The starting design was a nanobody modelled against a YokE-like PH domain-containing protein from Staphylococcus. It sat across the target's strands, touching them mainly through CDR2 and CDR3, with further contacts from CDR1 and the framework. Every structure here, and the effect of every mutation, was inferred from computer predictions rather than measured.

Target sequence: MILDRINPDDLFPTEHIETSVLGIMPYQMKDMTKRFEAAYVATNERLILNVDMDGQFYYRNIQFSEIKGIKTIDNALEITFDYGVFTLEESDADKVKAMSEYLHSKI

Starting nanobody: QVQLQESGGGLVQPGGSLRLSCAASGSTIKDNQVGWYRQAPGKQREPVAISTPFFPPEYAEPVKGRFTISRDNAQNKVYLQMNSLKPEDTAVYYCWLVRRNRVRDSWGQGTQVTVSS

Residues were numbered sequentially along each chain, without an antibody scheme. CDR3 ran beside the target strand from Gln56 to Asn61, making backbone hydrogen bonds. In CDR2, binder Phe55 lay against target Tyr27, Phe36 and Met53, while binder Ile50 and Glu58 met target Arg60. Each step mutated the best nanobody so far, called the template, and was compared with it.

## Step 1: position 103

The CDR3 mutation p.Val103Tyr left predicted affinity about level. Valine had rested against target Ile6, Asp10, Ile48 and Tyr59. Tyrosine kept these neighbours, reached target Phe57 and hydrogen-bonded to target Asn50, but binder Arg102 lost its salt bridge and binder Gln33 left target Tyr58. Gains and losses may have cancelled, and the template stayed unchanged.

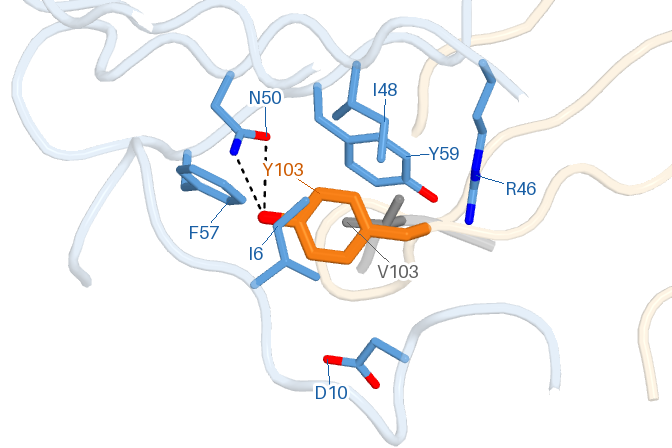
The p.Val103Tyr site, with the old side chain gray, the new one orange and target residues, including Ile6, Asn50 and Tyr59, blue. These views use one predicted model apiece and draw its polar contacts as dashes; a bond that most other predictions lack is treated as absent in the text.

## Step 2: position 102

With p.Arg102Tyr, also in CDR3, computed binding went up sharply. Arginine had formed a salt bridge with target Asp10, whereas tyrosine only grazed target Tyr59, so the direct contacts did not explain the gain. The loops may have settled more favorably: binder Gln33, Asn101 and Arg104 gained hydrogen bonds to target Arg60, Gln56 and the Asp9 backbone, respectively, although other CDR3 contacts disappeared. This design became the template.

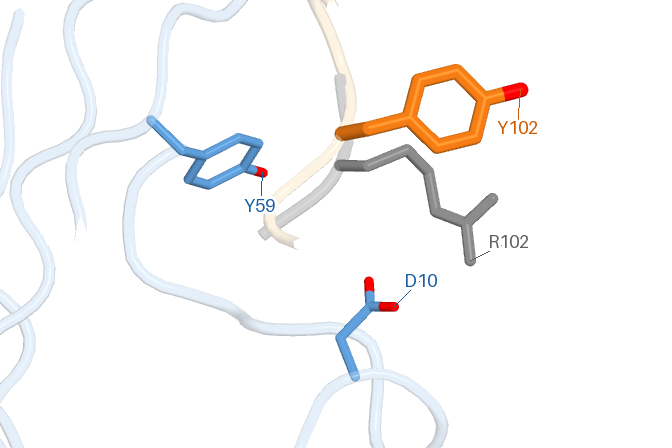
The p.Arg102Tyr site beside target Asp10 and Tyr59.

## Step 3: position 58

Predicted affinity fell steeply with p.Glu58Asp in CDR2. Like glutamate, aspartate hydrogen-bonded to target Tyr27 and formed a salt bridge with target Arg60. However, binder Gln33 lost its hydrogen bonds to that arginine and to the target Tyr59 backbone. Maintaining the salt bridge with a shorter acid may have pulled its surroundings out of place. The template kept Glu58.

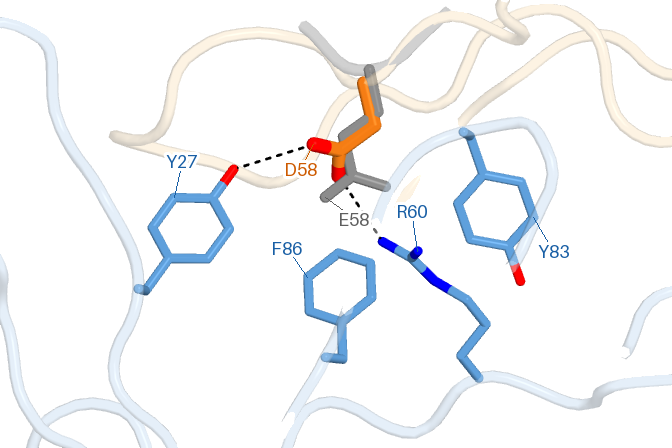
The p.Glu58Asp site among target Tyr27, Arg60, Tyr83 and Phe86.

## Step 4: positions 33, 52, 100 and 103

The combination of p.Gln33Leu, p.Thr52Val, p.Arg100Phe and p.Val103Phe scored far below the template and was dropped. Nonpolar binder Leu33 and Val52 could not replace their predecessors' hydrogen bonds to target Arg60, and Leu33 also gave up the bond to the target Tyr59 backbone. Binder Phe100 retained the old packing, while Phe103 lost target Ile6 and Asn61. Stripping out polar contacts plausibly hurt, but no single mutation could be blamed.

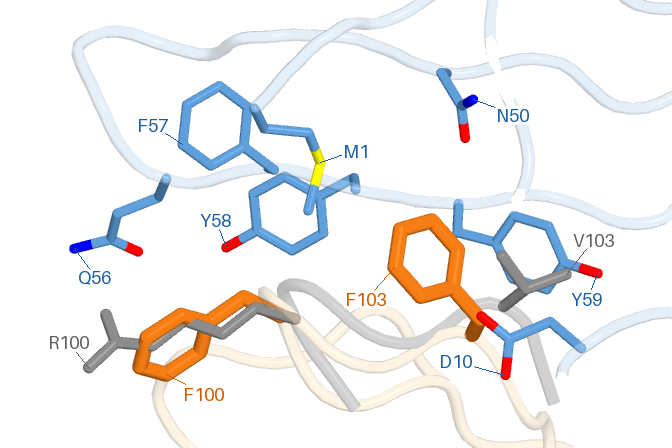
The p.Val103Phe and p.Arg100Phe sites near target Asp10, Gln56, Tyr58 and Tyr59.

## Step 5: positions 56, 58, 100 and 105

Together, p.Pro56Tyr, p.Glu58Tyr, p.Arg100Tyr and p.Asp105Asn were predicted to impair binding severely. The original CDR2 residues had met target Met29, Tyr27 and Arg60, and the CDR3 pair had met target Gln56, Tyr58 and Asn61. The variant could not be placed reliably on the target, leaving its contacts unknown, and it was set aside.

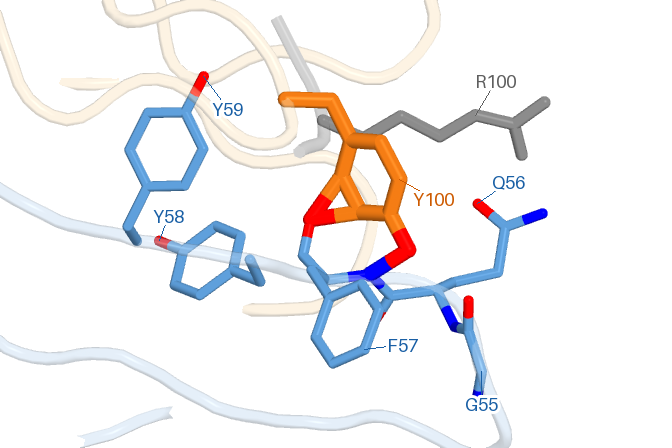
The p.Arg100Tyr site beside target Gln56, Phe57 and Tyr58.

## Step 6: position 59

Computed binding went down sharply with p.Tyr59Pro in CDR2. Binder Tyr59 had only brushed target Asp82 and Tyr83, yet no dependable complex emerged after its replacement. Proline restricts the backbone and lacks an amide hydrogen, so the cost may have come from distorting the nanobody itself. The template retained tyrosine.

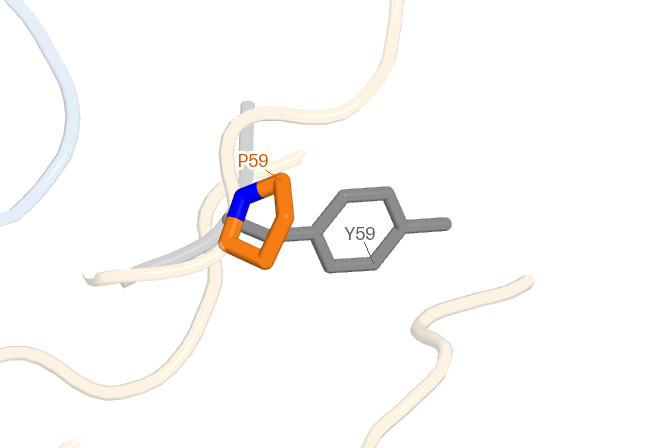
The p.Tyr59Pro site, with no target residue near enough to draw.

## Step 7: position 105

The CDR3 mutation p.Asp105Ser scored far below the template and was not kept. Serine preserved the hydrogen bond to target Asn61 but no longer packed against it. Binder Gln33, Asn101 and Arg104 also lost the hydrogen bonds gained in step 2. A hydrogen bond alone seemed insufficient here, suggesting that aspartate's charge or shape mattered.

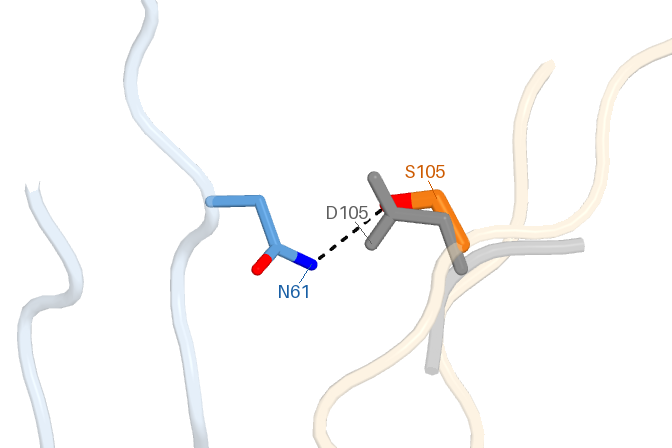
The p.Asp105Ser site next to target Asn61.

## Step 8: position 33

In CDR1, p.Gln33Tyr made predicted affinity fall markedly. Tyrosine lay against target Tyr58 and Arg60 but lacked glutamine's hydrogen bonds to target Arg60 and the Tyr59 backbone. Binder Ile50 and Thr52 also lost their contacts with that arginine. The ring probably fitted poorly where a flexible amide could reach the target backbone, a bond that leucine had also lost. Gln33 stayed in the template.

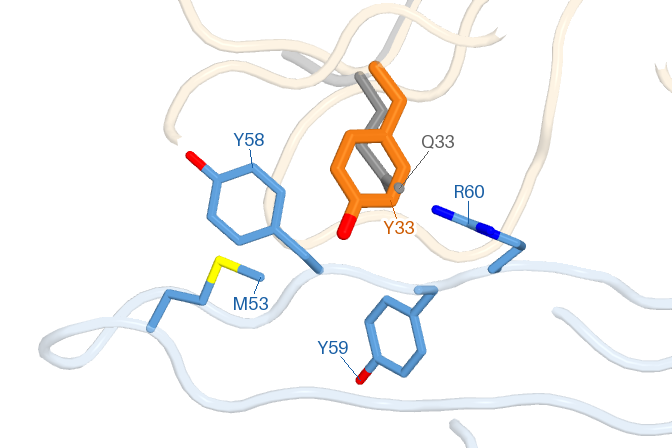
The p.Gln33Tyr site with target Met53, Tyr58, Tyr59 and Arg60.

## Step 9: positions 52, 59, 103 and 105

When p.Thr52Phe, p.Tyr59Glu, p.Val103Leu and p.Asp105His came together, computed binding went down heavily. Binder Thr52 had touched target Met53 and Arg60, while binder Val103 and Asp105 had held CDR3 against target Asn61. Larger side chains may have crowded these sites, but without a trustworthy model of the complex the cause remained open. The template was retained.

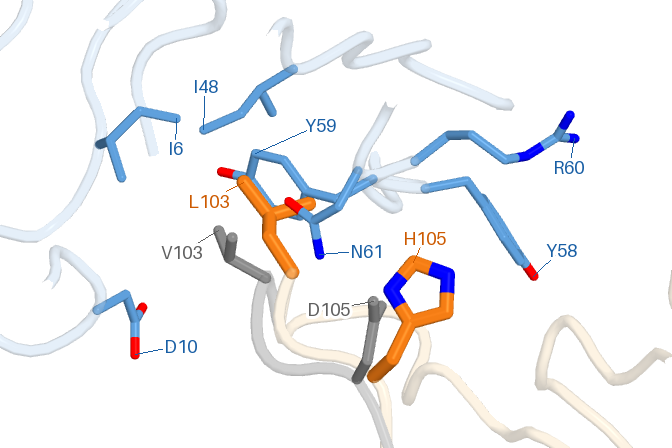
The p.Val103Leu and p.Asp105His sites, overlaid on the template's pose, near target Ile6, Tyr59 and Asn61.

## Step 10: position 105

On its own, p.Asp105Phe was predicted to impair binding greatly, and it was discarded. A phenyl ring could not supply aspartate's hydrogen bond to target Asn61, and the variant found no convincing placement. Taken with the serine result, this suggested a preference for a compact acid.

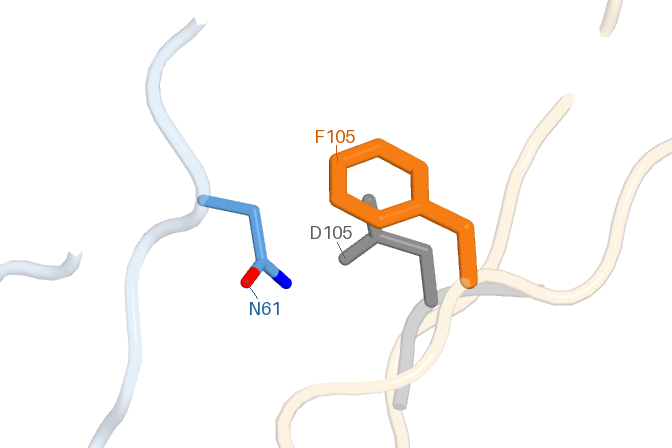
The p.Asp105Phe site beside target Asn61.

## Step 11: positions 59, 100, 103 and 105

A variant carrying p.Tyr59Ala, p.Arg100Gln, p.Val103Ile and p.Asp105Asn scored far below the template and went no further. The three original CDR3 residues had lined the target strand from Gln56 to Asn61, but the new arrangement was too uncertain to interpret. Binder positions 59 and 105 had each been sensitive alone, making them plausible but unproven causes.

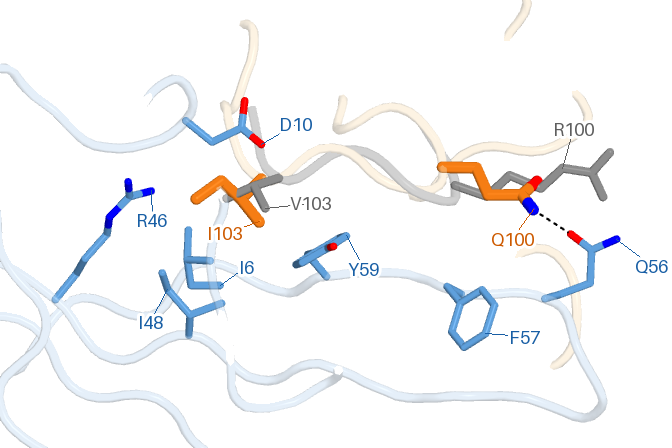
The p.Val103Ile and p.Arg100Gln sites near target Ile6, Asp10, Gln56 and Tyr59.

## Step 12: positions 52, 58, 98 and 100

With p.Thr52Ser, p.Glu58Leu, p.Val98Gln and p.Arg100Ala, predicted affinity rose. Binder Leu58 exchanged polar bonds to target Tyr27 and Arg60 for packing against target Tyr83 and Phe86, aromatic partners suited to a hydrophobic side chain. Binder Gln98 lay against target Tyr59 and hydrogen-bonded to its backbone, where valine had scarcely made contact.

Binder Ser52 had no persistent partner, and Ala100 kept target Tyr58 while releasing target Gln56. The new contacts may have outweighed the losses, although no mutation was isolated. All four entered the template.

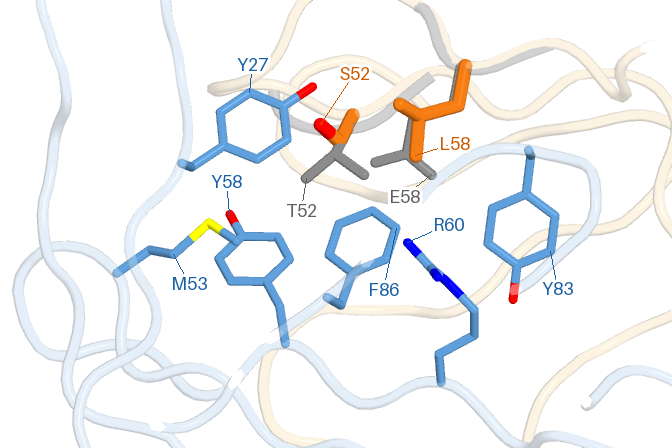
The p.Glu58Leu and p.Thr52Ser sites with target Tyr27, Met53, Arg60, Tyr83 and Phe86.

## Step 13: positions 50, 54, 58 and 105

Computed binding went down steeply after p.Ile50Asn, p.Phe54Asn, p.Leu58Tyr and p.Asp105Asn. Binder Ile50 had leaned on target Arg60, binder Phe54 on target Met53 and Tyr58, and binder Leu58 on target Tyr83 and Phe86. A more polar CDR2, or the missing acid at binder position 105, could have been responsible, but no reliable pose showed which. None was carried forward.

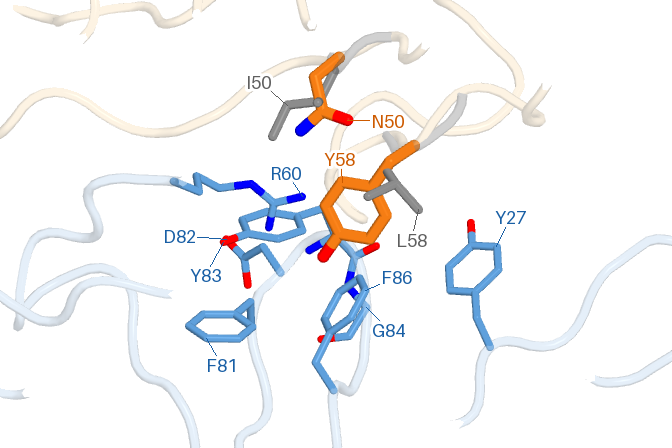
The p.Leu58Tyr and p.Ile50Asn sites, overlaid on the template's pose, near target Arg60, Tyr83 and Phe86.

## Step 14: positions 50, 55, 98 and 105

The set p.Ile50Glu, p.Phe55Asn, p.Gln98Asp and p.Asp105Thr was predicted to impair binding strongly. Binder Glu50 gained a salt bridge with target Arg60, and binder Thr105 still hydrogen-bonded to target Asn61. However, binder Asn55 kept only Tyr27 from a target patch that had also included Met29, Phe36 and Met53, and binder Asp98 lost the bond to the target Tyr59 backbone. The added charge pair apparently could not offset the combined losses, and the template stood.

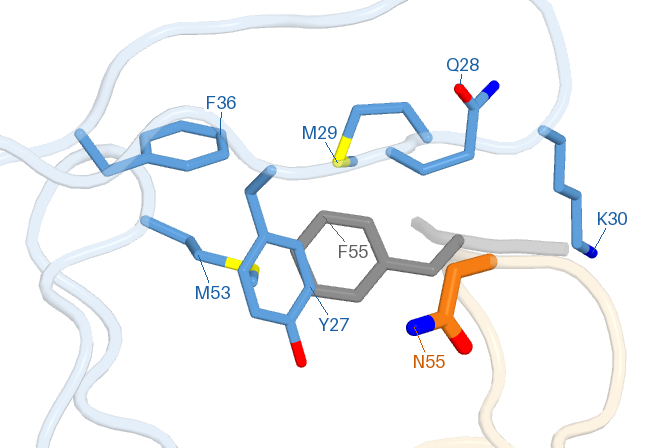
The p.Phe55Asn site among target Tyr27, Met29, Phe36 and Met53.

## Step 15: positions 32, 54, 58 and 102

Predicted affinity fell a long way with p.Asn32Lys, p.Phe54Leu, p.Leu58Phe and p.Tyr102Arg, so the template was kept. Binder Asn32 had lacked a steady target partner, whereas Phe54 and Leu58 had supplied hydrophobic packing. Restoring binder Arg102 reversed step 2 and may have contributed, but the mutations came together and the variant's position on the target was unresolved.

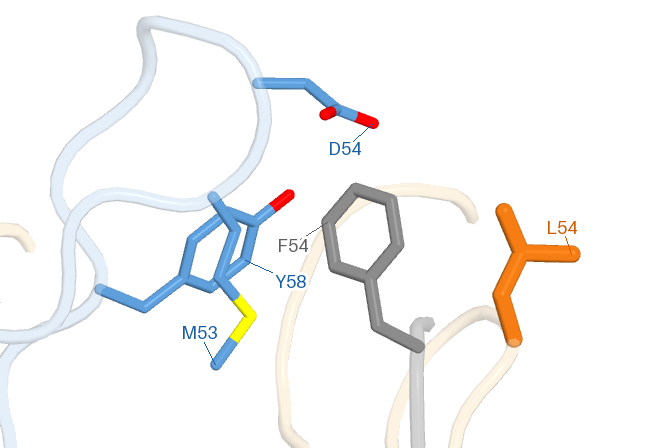
The p.Phe54Leu site, overlaid on the template's pose, beside target Met53, Asp54 and Tyr58.

## Step 16: position 56

Computed binding was essentially unchanged by p.Pro56Lys in CDR2. Proline had rested on target Met29, while lysine only skimmed target Gln28, Met29 and Lys30. That packing therefore seemed to contribute little, and the template kept Pro56.

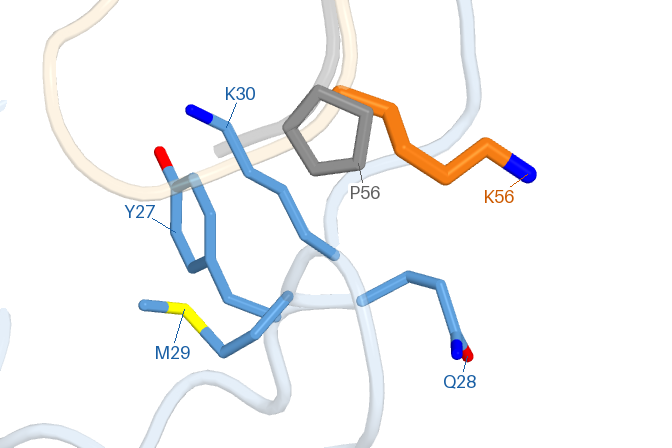
The p.Pro56Lys site near target Tyr27, Gln28, Met29 and Lys30.

## The resulting design and the target's preferences

The best design came from step 12 and carried p.Thr52Ser, p.Glu58Leu, p.Val98Gln, p.Arg100Ala and p.Arg102Tyr. It scored far above the start, and its interface was predicted with confidence.

Final nanobody: QVQLQESGGGLVQPGGSLRLSCAASGSTIKDNQVGWYRQAPGKQREPVAISSPFFPPLYAEPVKGRFTISRDNAQNKVYLQMNSLKPEDTAVYYCWLQRANYVRDSWGQGTQVTVSS

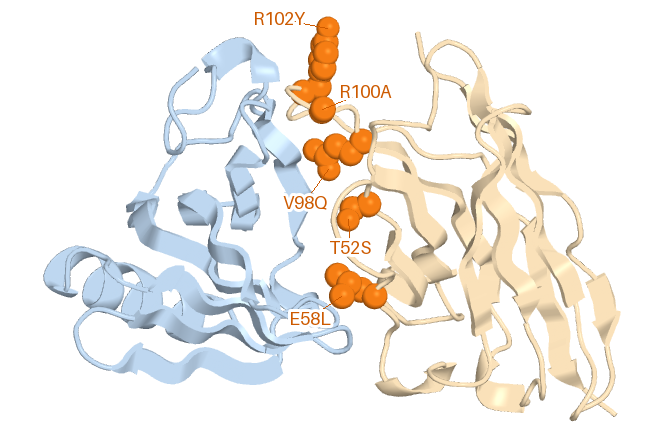
The final complex, with the target pale blue, the binder pale orange and side chains that differ from the start as orange spheres.

The predictions favored a binder that hydrogen-bonded along the target strand from Gln56 to Asn61. Binder Gln33 and Gln98 offered amides to the target Tyr59 backbone, binder Asn101 paired with the target Phe57 backbone, and binder Asp105 presented a short acid to target Asn61. In the same loop, tyrosine was strongly preferred to arginine at binder position 102 despite little direct contact, and valine sufficed at 103.

In CDR2, the favored design used hydrophobic side chains: binder Ile50 against target Arg60, binder Phe54 and Phe55 against the target's aromatic and methionine residues, and binder Leu58 against target Tyr83 and Phe86. Support for these choices, and for binder Gln98 and small residues at 52 and 100, came only from combined mutations. Binder position 56 tolerated lysine.

In the binder, the predictions argued against replacing Asp105 and against tyrosine at 33, aspartate at 58 or proline at 59. Less directly, they also disfavored turning the hydrophobic face of CDR2 polar.